Q: The target is a Colletotrichum protein containing a Pel9A-like right-handed beta-helix region domain.

Target sequence: MIPSKSSPPPLALLALLLSGAYHTTARDIFVSPAGTGTGTLDAPYGSIQSAVGAAVAGDTIFLRGGTYAPTANIQIAKSGTRTQPITARAYPGEKVIVDGENMPGLTNGPYGIYARDASHNTYANISTHDNYETGFQLEGASSNNTVANLDSYRNRDPRKNGESADGFACKSGSGEGNVLRNARLWDNVDDGLDLFMFGSAVVLEEVYAWGNG

Starting nanobody, numbered sequentially: QVQLQESGGGLVQAGGSLRLSCATSTHISSLYAVAWFRQAPGKEREFVAVLKIKSDKTDYANSVKNRFTISRDNAKNTVYLQMNSLKPEDTAVYYCAADRKKLKGGTTLQNLNWGQGTQVTVSS

Here is the predicted structure of the unmutated complex.
Amino acid sequence: MIPSKSSPPPLALLALLLSGAYHTTARDIFVSPAGTGTGTLDAPYGSIQSAVGAAVAGDTIFLRGGTYAPTANIQIAKSGTRTQPITARAYPGEKVIVDGENMPGLTNGPYGIYARDASHNTYANISTHDNYETGFQLEGASSNNTVANLDSYRNRDPRKNGESADGFACKSGSGEGNVLRNARLWDNVDDGLDLFMFGSAVVLEEVYAWGNG
Amino acid sequence: QVQLQESGGGLVQAGGSLRLSCATSTHISSLYAVAWFRQAPGKEREFVAVLKIKSDKTDYANSVKNRFTISRDNAKNTVYLQMNSLKPEDTAVYYCAADRKKLKGGTTLQNLNWGQGTQVTVSS
Repeated sequence: MIPSKSSPPPLALLALLLSGAYHTTARDIFVSPAGTGTGTLDAPYGSIQSAVGAAVAGDTIFLRGGTYAPTANIQIAKSGTRTQPITARAYPGEKVIVDGENMPGLTNGPYGIYARDASHNTYANISTHDNYETGFQLEGASSNNTVANLDSYRNRDPRKNGESADGFACKSGSGEGNVLRNARLWDNVDDGLDLFMFGSAVVLEEVYAWGNG
Repeated sequence: QVQLQESGGGLVQAGGSLRLSCATSTHISSLYAVAWFRQAPGKEREFVAVLKIKSDKTDYANSVKNRFTISRDNAKNTVYLQMNSLKPEDTAVYYCAADRKKLKGGTTLQNLNWGQGTQVTVSS
């Protein structure tokens, strides 16, 4: 009938016992502009920053469609691993817009989506606009990140000092394996694409920039 | 083209200090930014520090923050990297790199002028 004593304990059971309140490393976290919950499909987070704070290697953050209007930039310093990346992406078939209008207009930032010293992350199917300054920025010791299907536009410098109101930037850093794929970068105050002082190659595939500056 | 020459490397004990120099062939005020990178054997080139010349703004890799300081002397056309509290993992060839001009409204590519490098060896 049931093999009673010959079964070794499953690794998943042992991991649960060793970690106490441990959850699986490959979970789905949900965010919605109107969310008020704790990151489930039926009770999503209301802020992208909360989902980033909860994510660990192997997790997928699904952004439900609509417009997010955060009052602070989205700061990312978490990393996946080579075999268990963190993914942040639009829920399939839904349009995700990050509107930076309500962010503080600080010198050198705050940048809309700002990933510093963050590696092995995938970001996909996000539109962002009207950020102070750059819409999507990779920086520092950042490697093996993929940014795919990005629209980034009308980003601006509220103090007119002219430094970093780009569509996408990967700068002041190093790290191999970073990819920007299928990006449209337009009407930004400074550059569409900015790789200033990034000491490692950045792979660009299907990147289009117009009306910047 | 800007020519860059690093100097000041050498052998130093852990906990010690060195100051690297990057001499530029043009007046330093004509540059947009100067940065230091390093490469240890068998590793990828790594960002260390950057100085934007006009604004004096600086940024550092987290691995060297509060231990290393980038600075300049315009009269000598030289950018410095002061390295304090050195560790064996700071052992590398150190390169300076310069960017002559920020191009607004366009695309800024990785088109840096590089020096030849200077070896820093930190023994335990």

A: Every structure and binding outcome here comes from prediction, and nothing is measured.

Q: The first trial changes the nanobody by A33V, D99Q and G106R. What happens?

A: A33 rests on the target's F196, D99 grazes F196 and M197, and G106 forms a backbone hydrogen bond with G192. Predicted affinity decreases sharply from the starting design, our reference. No reliable pose emerges, and no single change can be blamed.

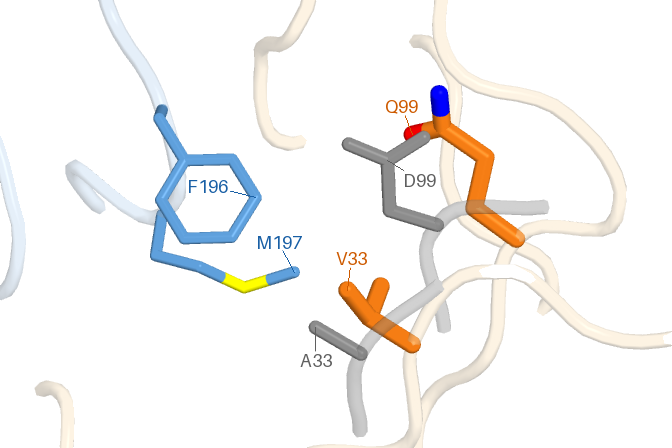
A33V and D99Q beside target F196 and M197, with old side chains gray, new ones orange and target residues blue. These views use one predicted model apiece and draw its polar contacts as dashes; a bond that most other predictions lack is treated as absent in the text.

Q: What about A97V, G105N and L112G in CDR3?

A: A97 brushes the target's M197, L112 lies against it, and G105 skims D190, D191, N212 and G213. Computed binding goes far down, with no dependable pose. Stripping the leucine from M197 may contribute.

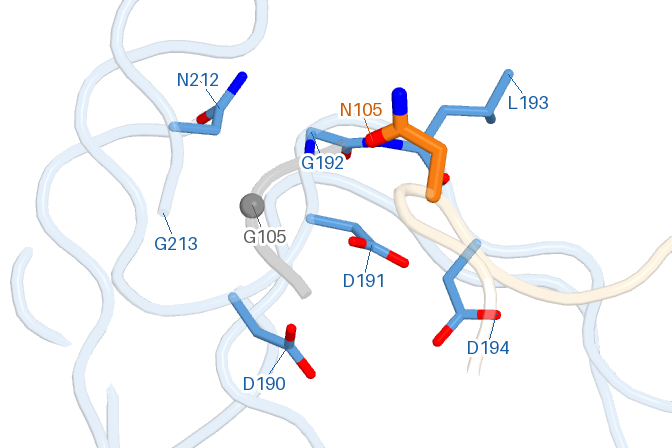
G105N near target D190 to D194, N212 and G213.

Q: And K104H alone?

A: K104, in CDR3, only just reaches the target's G162, D190 and D191. Predicted affinity holds about level, so the reference stays. The histidine hydrogen-bonds to D190, and the binder's G106 gains a backbone bond with L193, without evident benefit.

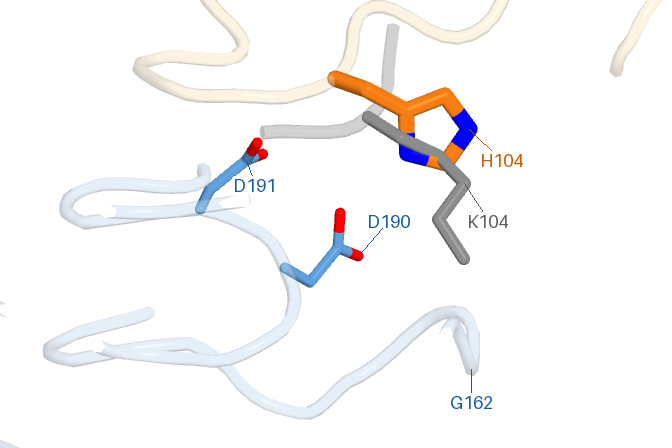
K104H with target G162, D190 and D191.

Q: How do S55E and G106R fare?

A: S55, in CDR2, grazes the target's E163, while G106 has its backbone bond to G192. The variant is predicted to bind much worse and has no trustworthy pose. Glutamate could repel E163, and arginine may not fit where glycine does, but neither is tried alone.

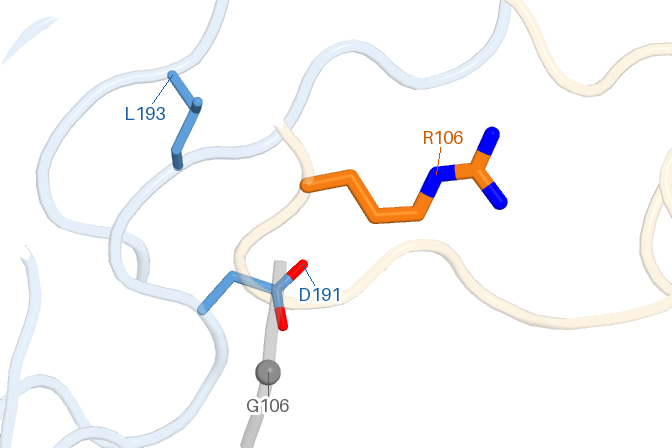
G106R near target D191 and L193.

Q: What does T108G do?

A: This CDR3 threonine hydrogen-bonds to the target's D191, pairs its backbone with L193 and L195, and leans on D194. Computed binding goes up, and this becomes the reference. The glycine makes no lasting contact, so contacts don't explain the gain. Perhaps a more flexible loop settles more easily.

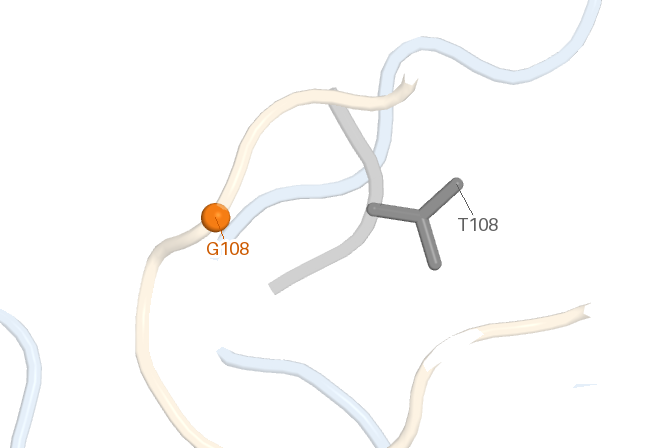
T108G, with no target residue near enough to draw.

Q: What follows from V50Q with K102H?

A: V50, in CDR2, sits against the target's F196 and M197, and K102, in CDR3, forms a salt bridge with D190. Predicted affinity decreases steeply, leaving no reliable pose. A polar amide on a greasy patch and a largely neutral histidine beside an acid could both cost something.

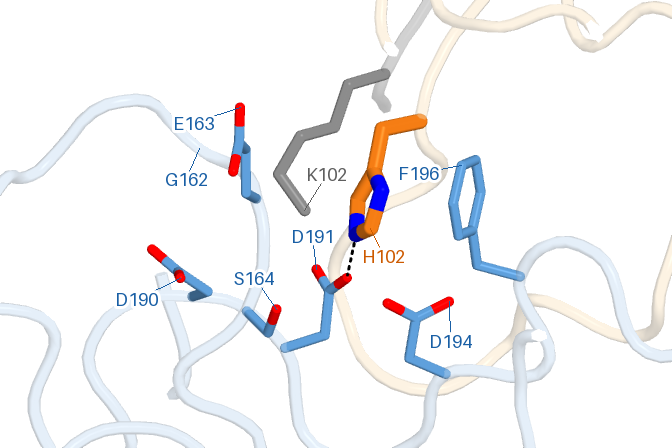
K102H among target residues including E163, D190, D191 and D194.

Q: Suppose the changes are K52N, K102R and K104R?

A: K52, in CDR2, lies on the target's F196, and in this reference both K102 and K104 form salt bridges with D190. Computed binding goes down a long way. R102 bridges to D190, D191 and D194 and bonds to the E163 backbone, but N52 only brushes E163 and R104 only brushes D191. The lost packing on F196 and the lost bridge from 104 may outweigh the new pairs.

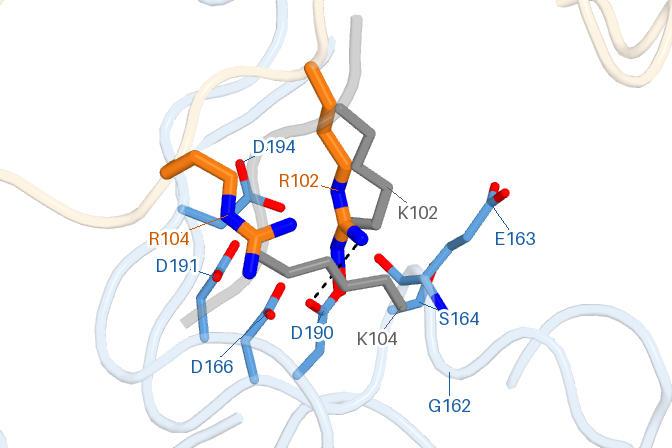
K102R and K104R with target residues including E163, D190, D191 and D194.

Q: How about A97W and T107V?

A: In the reference, A97 grazes the target's M197 and T107 has no consistent partner. This pair is predicted to bind far worse, with no dependable pose. Both trials that enlarge A97 end this way, suggesting little room, though both include other changes.

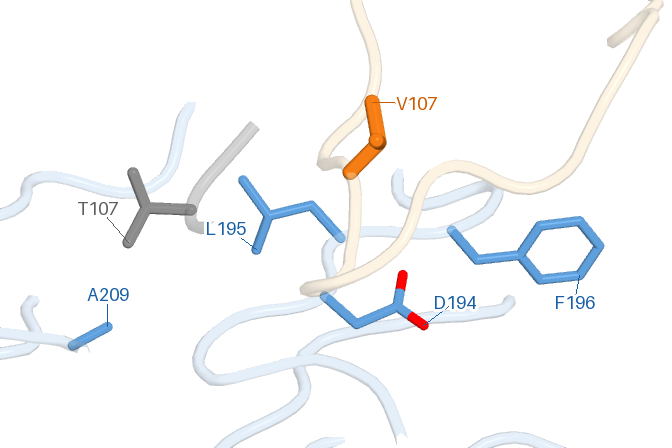
T107V near target D194, L195, F196 and A209.

Q: And V50Y by itself?

A: The valine touches the target's F196 and M197. Predicted affinity decreases. Tyrosine keeps both contacts, but the binder's F47 loses its backbone bond to S174, and D59 its salt bridge to R116. The larger ring probably nudges neighboring parts of the interface apart.

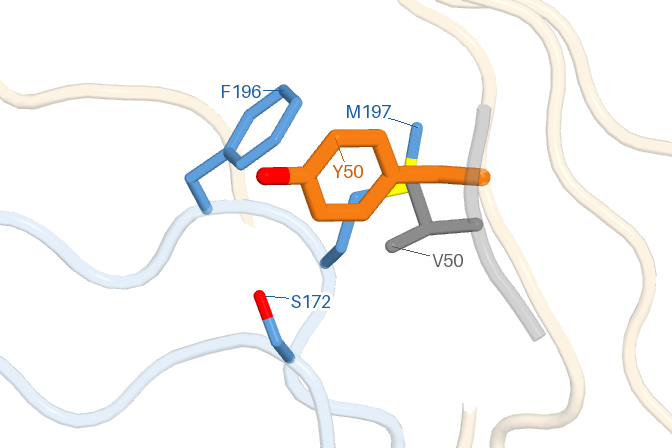
V50Y with target S172, F196 and M197.

Q: What comes of D99W, K102I and L109W?

A: Within CDR3, D99 skims the target's F196 and M197, K102 pairs with D190, and L109 has no regular contact. Computed binding goes down heavily, and no reliable pose appears. Isoleucine cannot keep the salt bridge, and two tryptophans may be hard to accommodate.

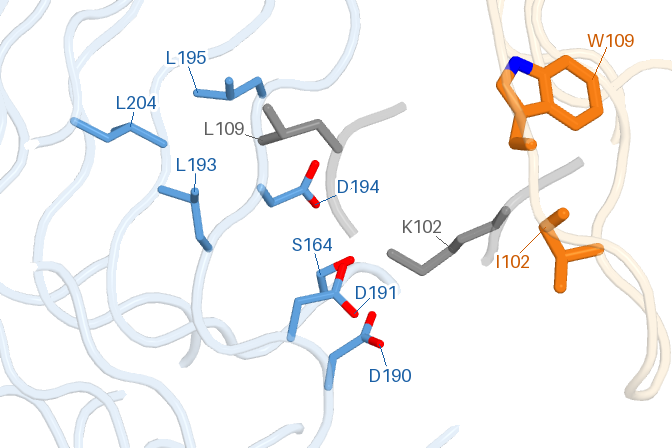
L109W and K102I near target residues including D190, D191, L195 and L204.

Q: What is the effect of Y32V?

A: Y32, in CDR1, rests against the target's F196. The variant is predicted to bind worse. Valine hardly reaches that ring, and the target's M197 gains contact with the binder's A33 while losing F37. The tyrosine's reach and aromatic face seem to matter.

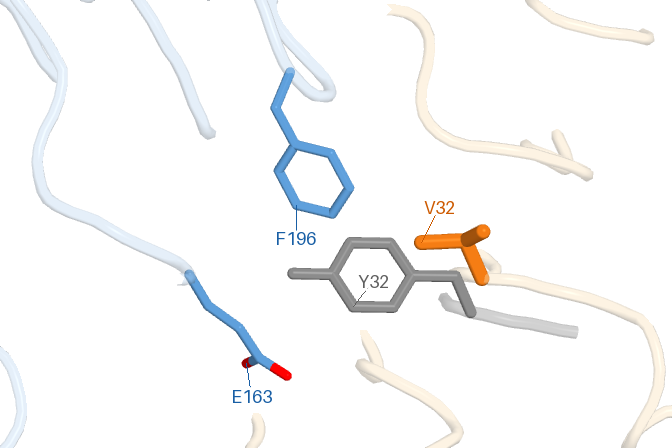
Y32V with target E163 and F196.

Q: And A35F?

A: A35, also in CDR1, sits against the target's M197. Predicted affinity decreases greatly, with no trustworthy pose. A phenyl ring likely takes up space the methionine needs.

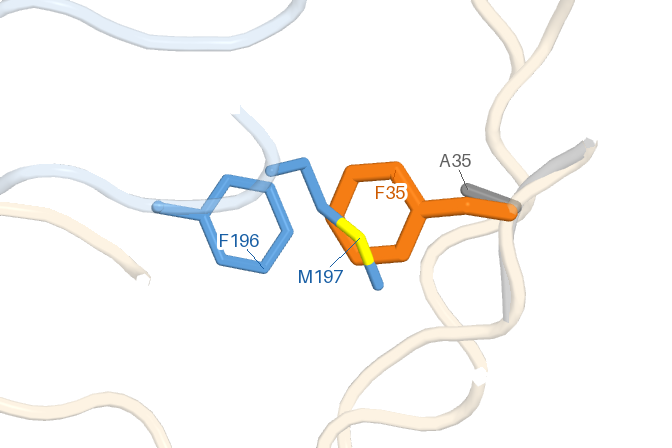
A35F beside target F196 and M197.

Q: What happens with D99Q, L103Y and Q110A?

A: These CDR3 residues do little in the reference: D99 grazes the target's F196 and M197, L103 grazes D191, and Q110 has no stable partner. Computed binding goes up, and all three are carried forward.

The pose shifts. Q99 hydrogen-bonds to the M197 backbone, Y103 lies across L193, D194 and L195, and A110 meets L195. The binder's A33 also reaches M197, G108 forms a backbone bond with V202, and L109 touches A201. Better coverage of this mostly nonpolar surface plausibly helps, though no one change can take the credit. D99Q also appears in the first trial, so its value may depend on its company.

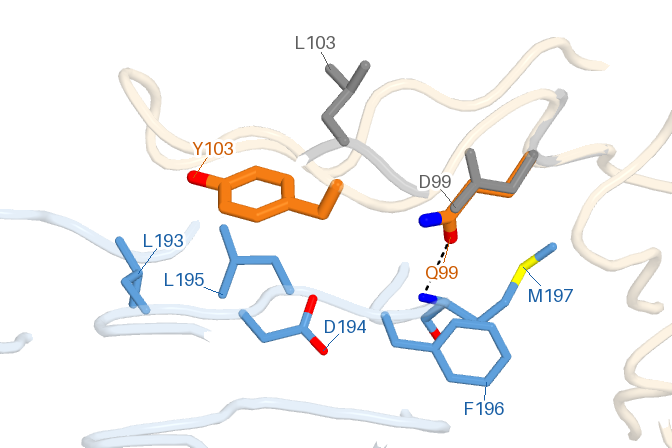
L103Y and D99Q along target L193 to M197.

Q: What about V50I and G108D?

A: V50 contacts the target's F196 and M197, and G108 now has that backbone bond with V202. The result is predicted to bind much worse, without a dependable pose. Isoleucine may crowd a snug site, or aspartate may disturb a loop shape that glycine allows.

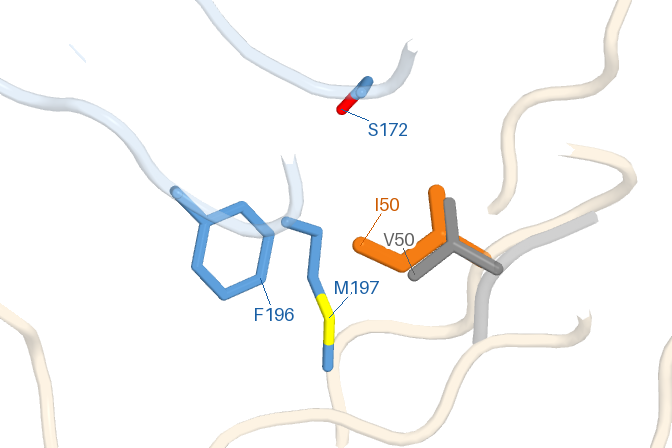
V50I with target S172, F196 and M197.

Q: How do V34T and D59K turn out?

A: V34, in CDR1, brushes the target's M197. D59, in CDR2, forms a salt bridge with R116 but sits near the like-charged E139. Predicted affinity increases, and both changes enter the reference. T34 still only brushes M197, while K59 lies against E139 and forms a salt bridge with it. Turning that repulsion into attraction is the likelier cause, though it is not isolated.

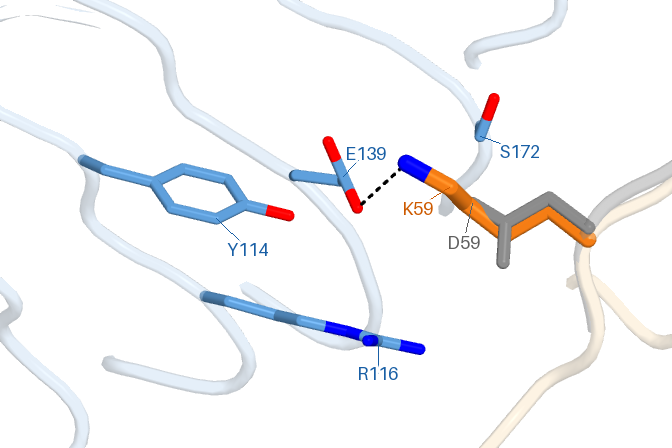
D59K with target Y114, R116, E139 and S172.

Q: And K59N with Y103W?

A: K59 pairs with the target's E139, and Y103 covers L193 to L195. Computed binding goes down. N59 keeps a hydrogen bond to E139 but lacks the charge, and W103 finds no lasting contact. As the pose moves, the binder's L109 gains G199, but A33 and Q99 lose their hold on M197 and K102 loses its bridge to D191. Either change could be responsible.

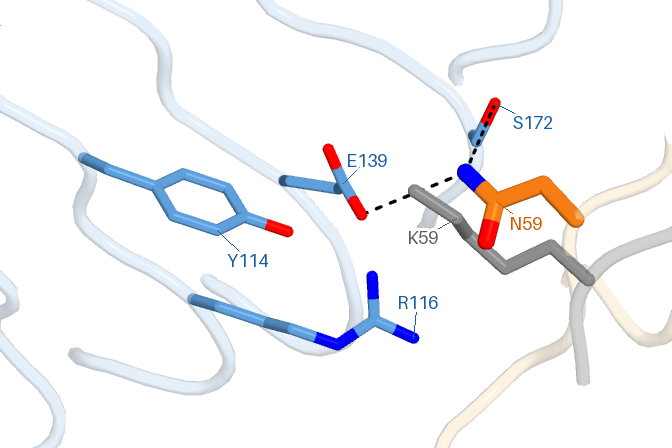
K59N with target Y114, R116, E139 and S172.

Q: What does A35I do?

A: The alanine lies against the target's M197. Predicted affinity decreases drastically, and no reliable pose remains. As with phenylalanine, the side chain seems too large for the space.

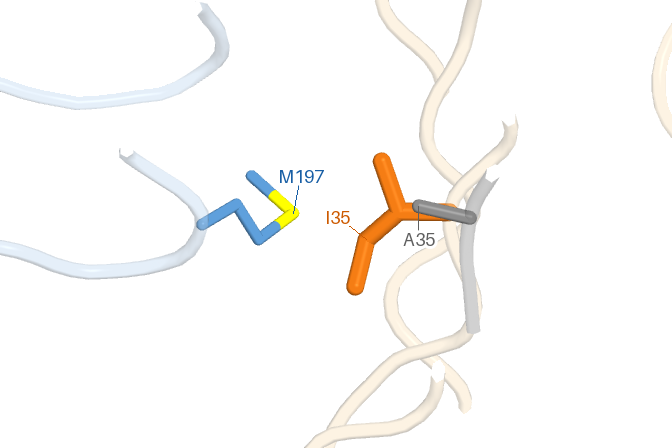
A35I beside target M197.

Q: Which design comes out best overall?

A: The one carrying V34T, D59K, D99Q, L103Y, T108G and Q110A. It is predicted to bind far better than the start, with a confidently modelled interface.

Its sequence: QVQLQESGGGLVQAGGSLRLSCATSTHISSLYATAWFRQAPGKEREFVAVLKIKSDKTKYANSVKNRFTISRDNAKNTVYLQMNSLKPEDTAVYYCAAQRKKYKGGTGLANLNWGQGTQVTVSS

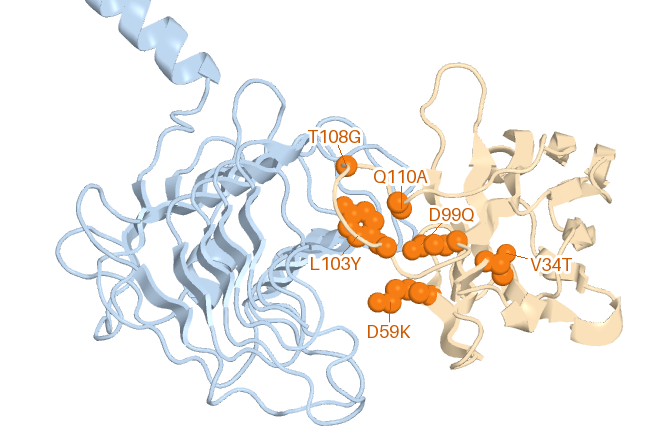
The whole final complex, with the target pale blue, the binder pale orange and side chains that differ from the start as orange spheres.

Q: What does this target want from a binder?

A: The predictions favor a close, mostly nonpolar fit around the target's F196 and M197, supplied by the binder's Y32, A33, A35, F37, V50, K52 and L112. Single changes support an aromatic ring at 32, a very small side chain at 35 and a modest one at 50.

Around that core, the favored design sets lysines against the target's acids: K52 with E163, K59 with E139, and K102 with D190 and D191. Its CDR3 offers a flexible glycine at 108 and, with support only as a group, a neutral hydrogen-bonding Q99, an aromatic Y103 and a small A110. Framework residues E44, F47, Y60 and N62 add hydrogen bonds to the target's E176, S174, R116 and D117, respectively.

The predictions argue against adding bulk at 35 or 50 and against trimming Y32. Less certainly, since these changes come in combinations, they disfavor enlarging A97 or G106 and replacing the lysines at 52, 59 and 102.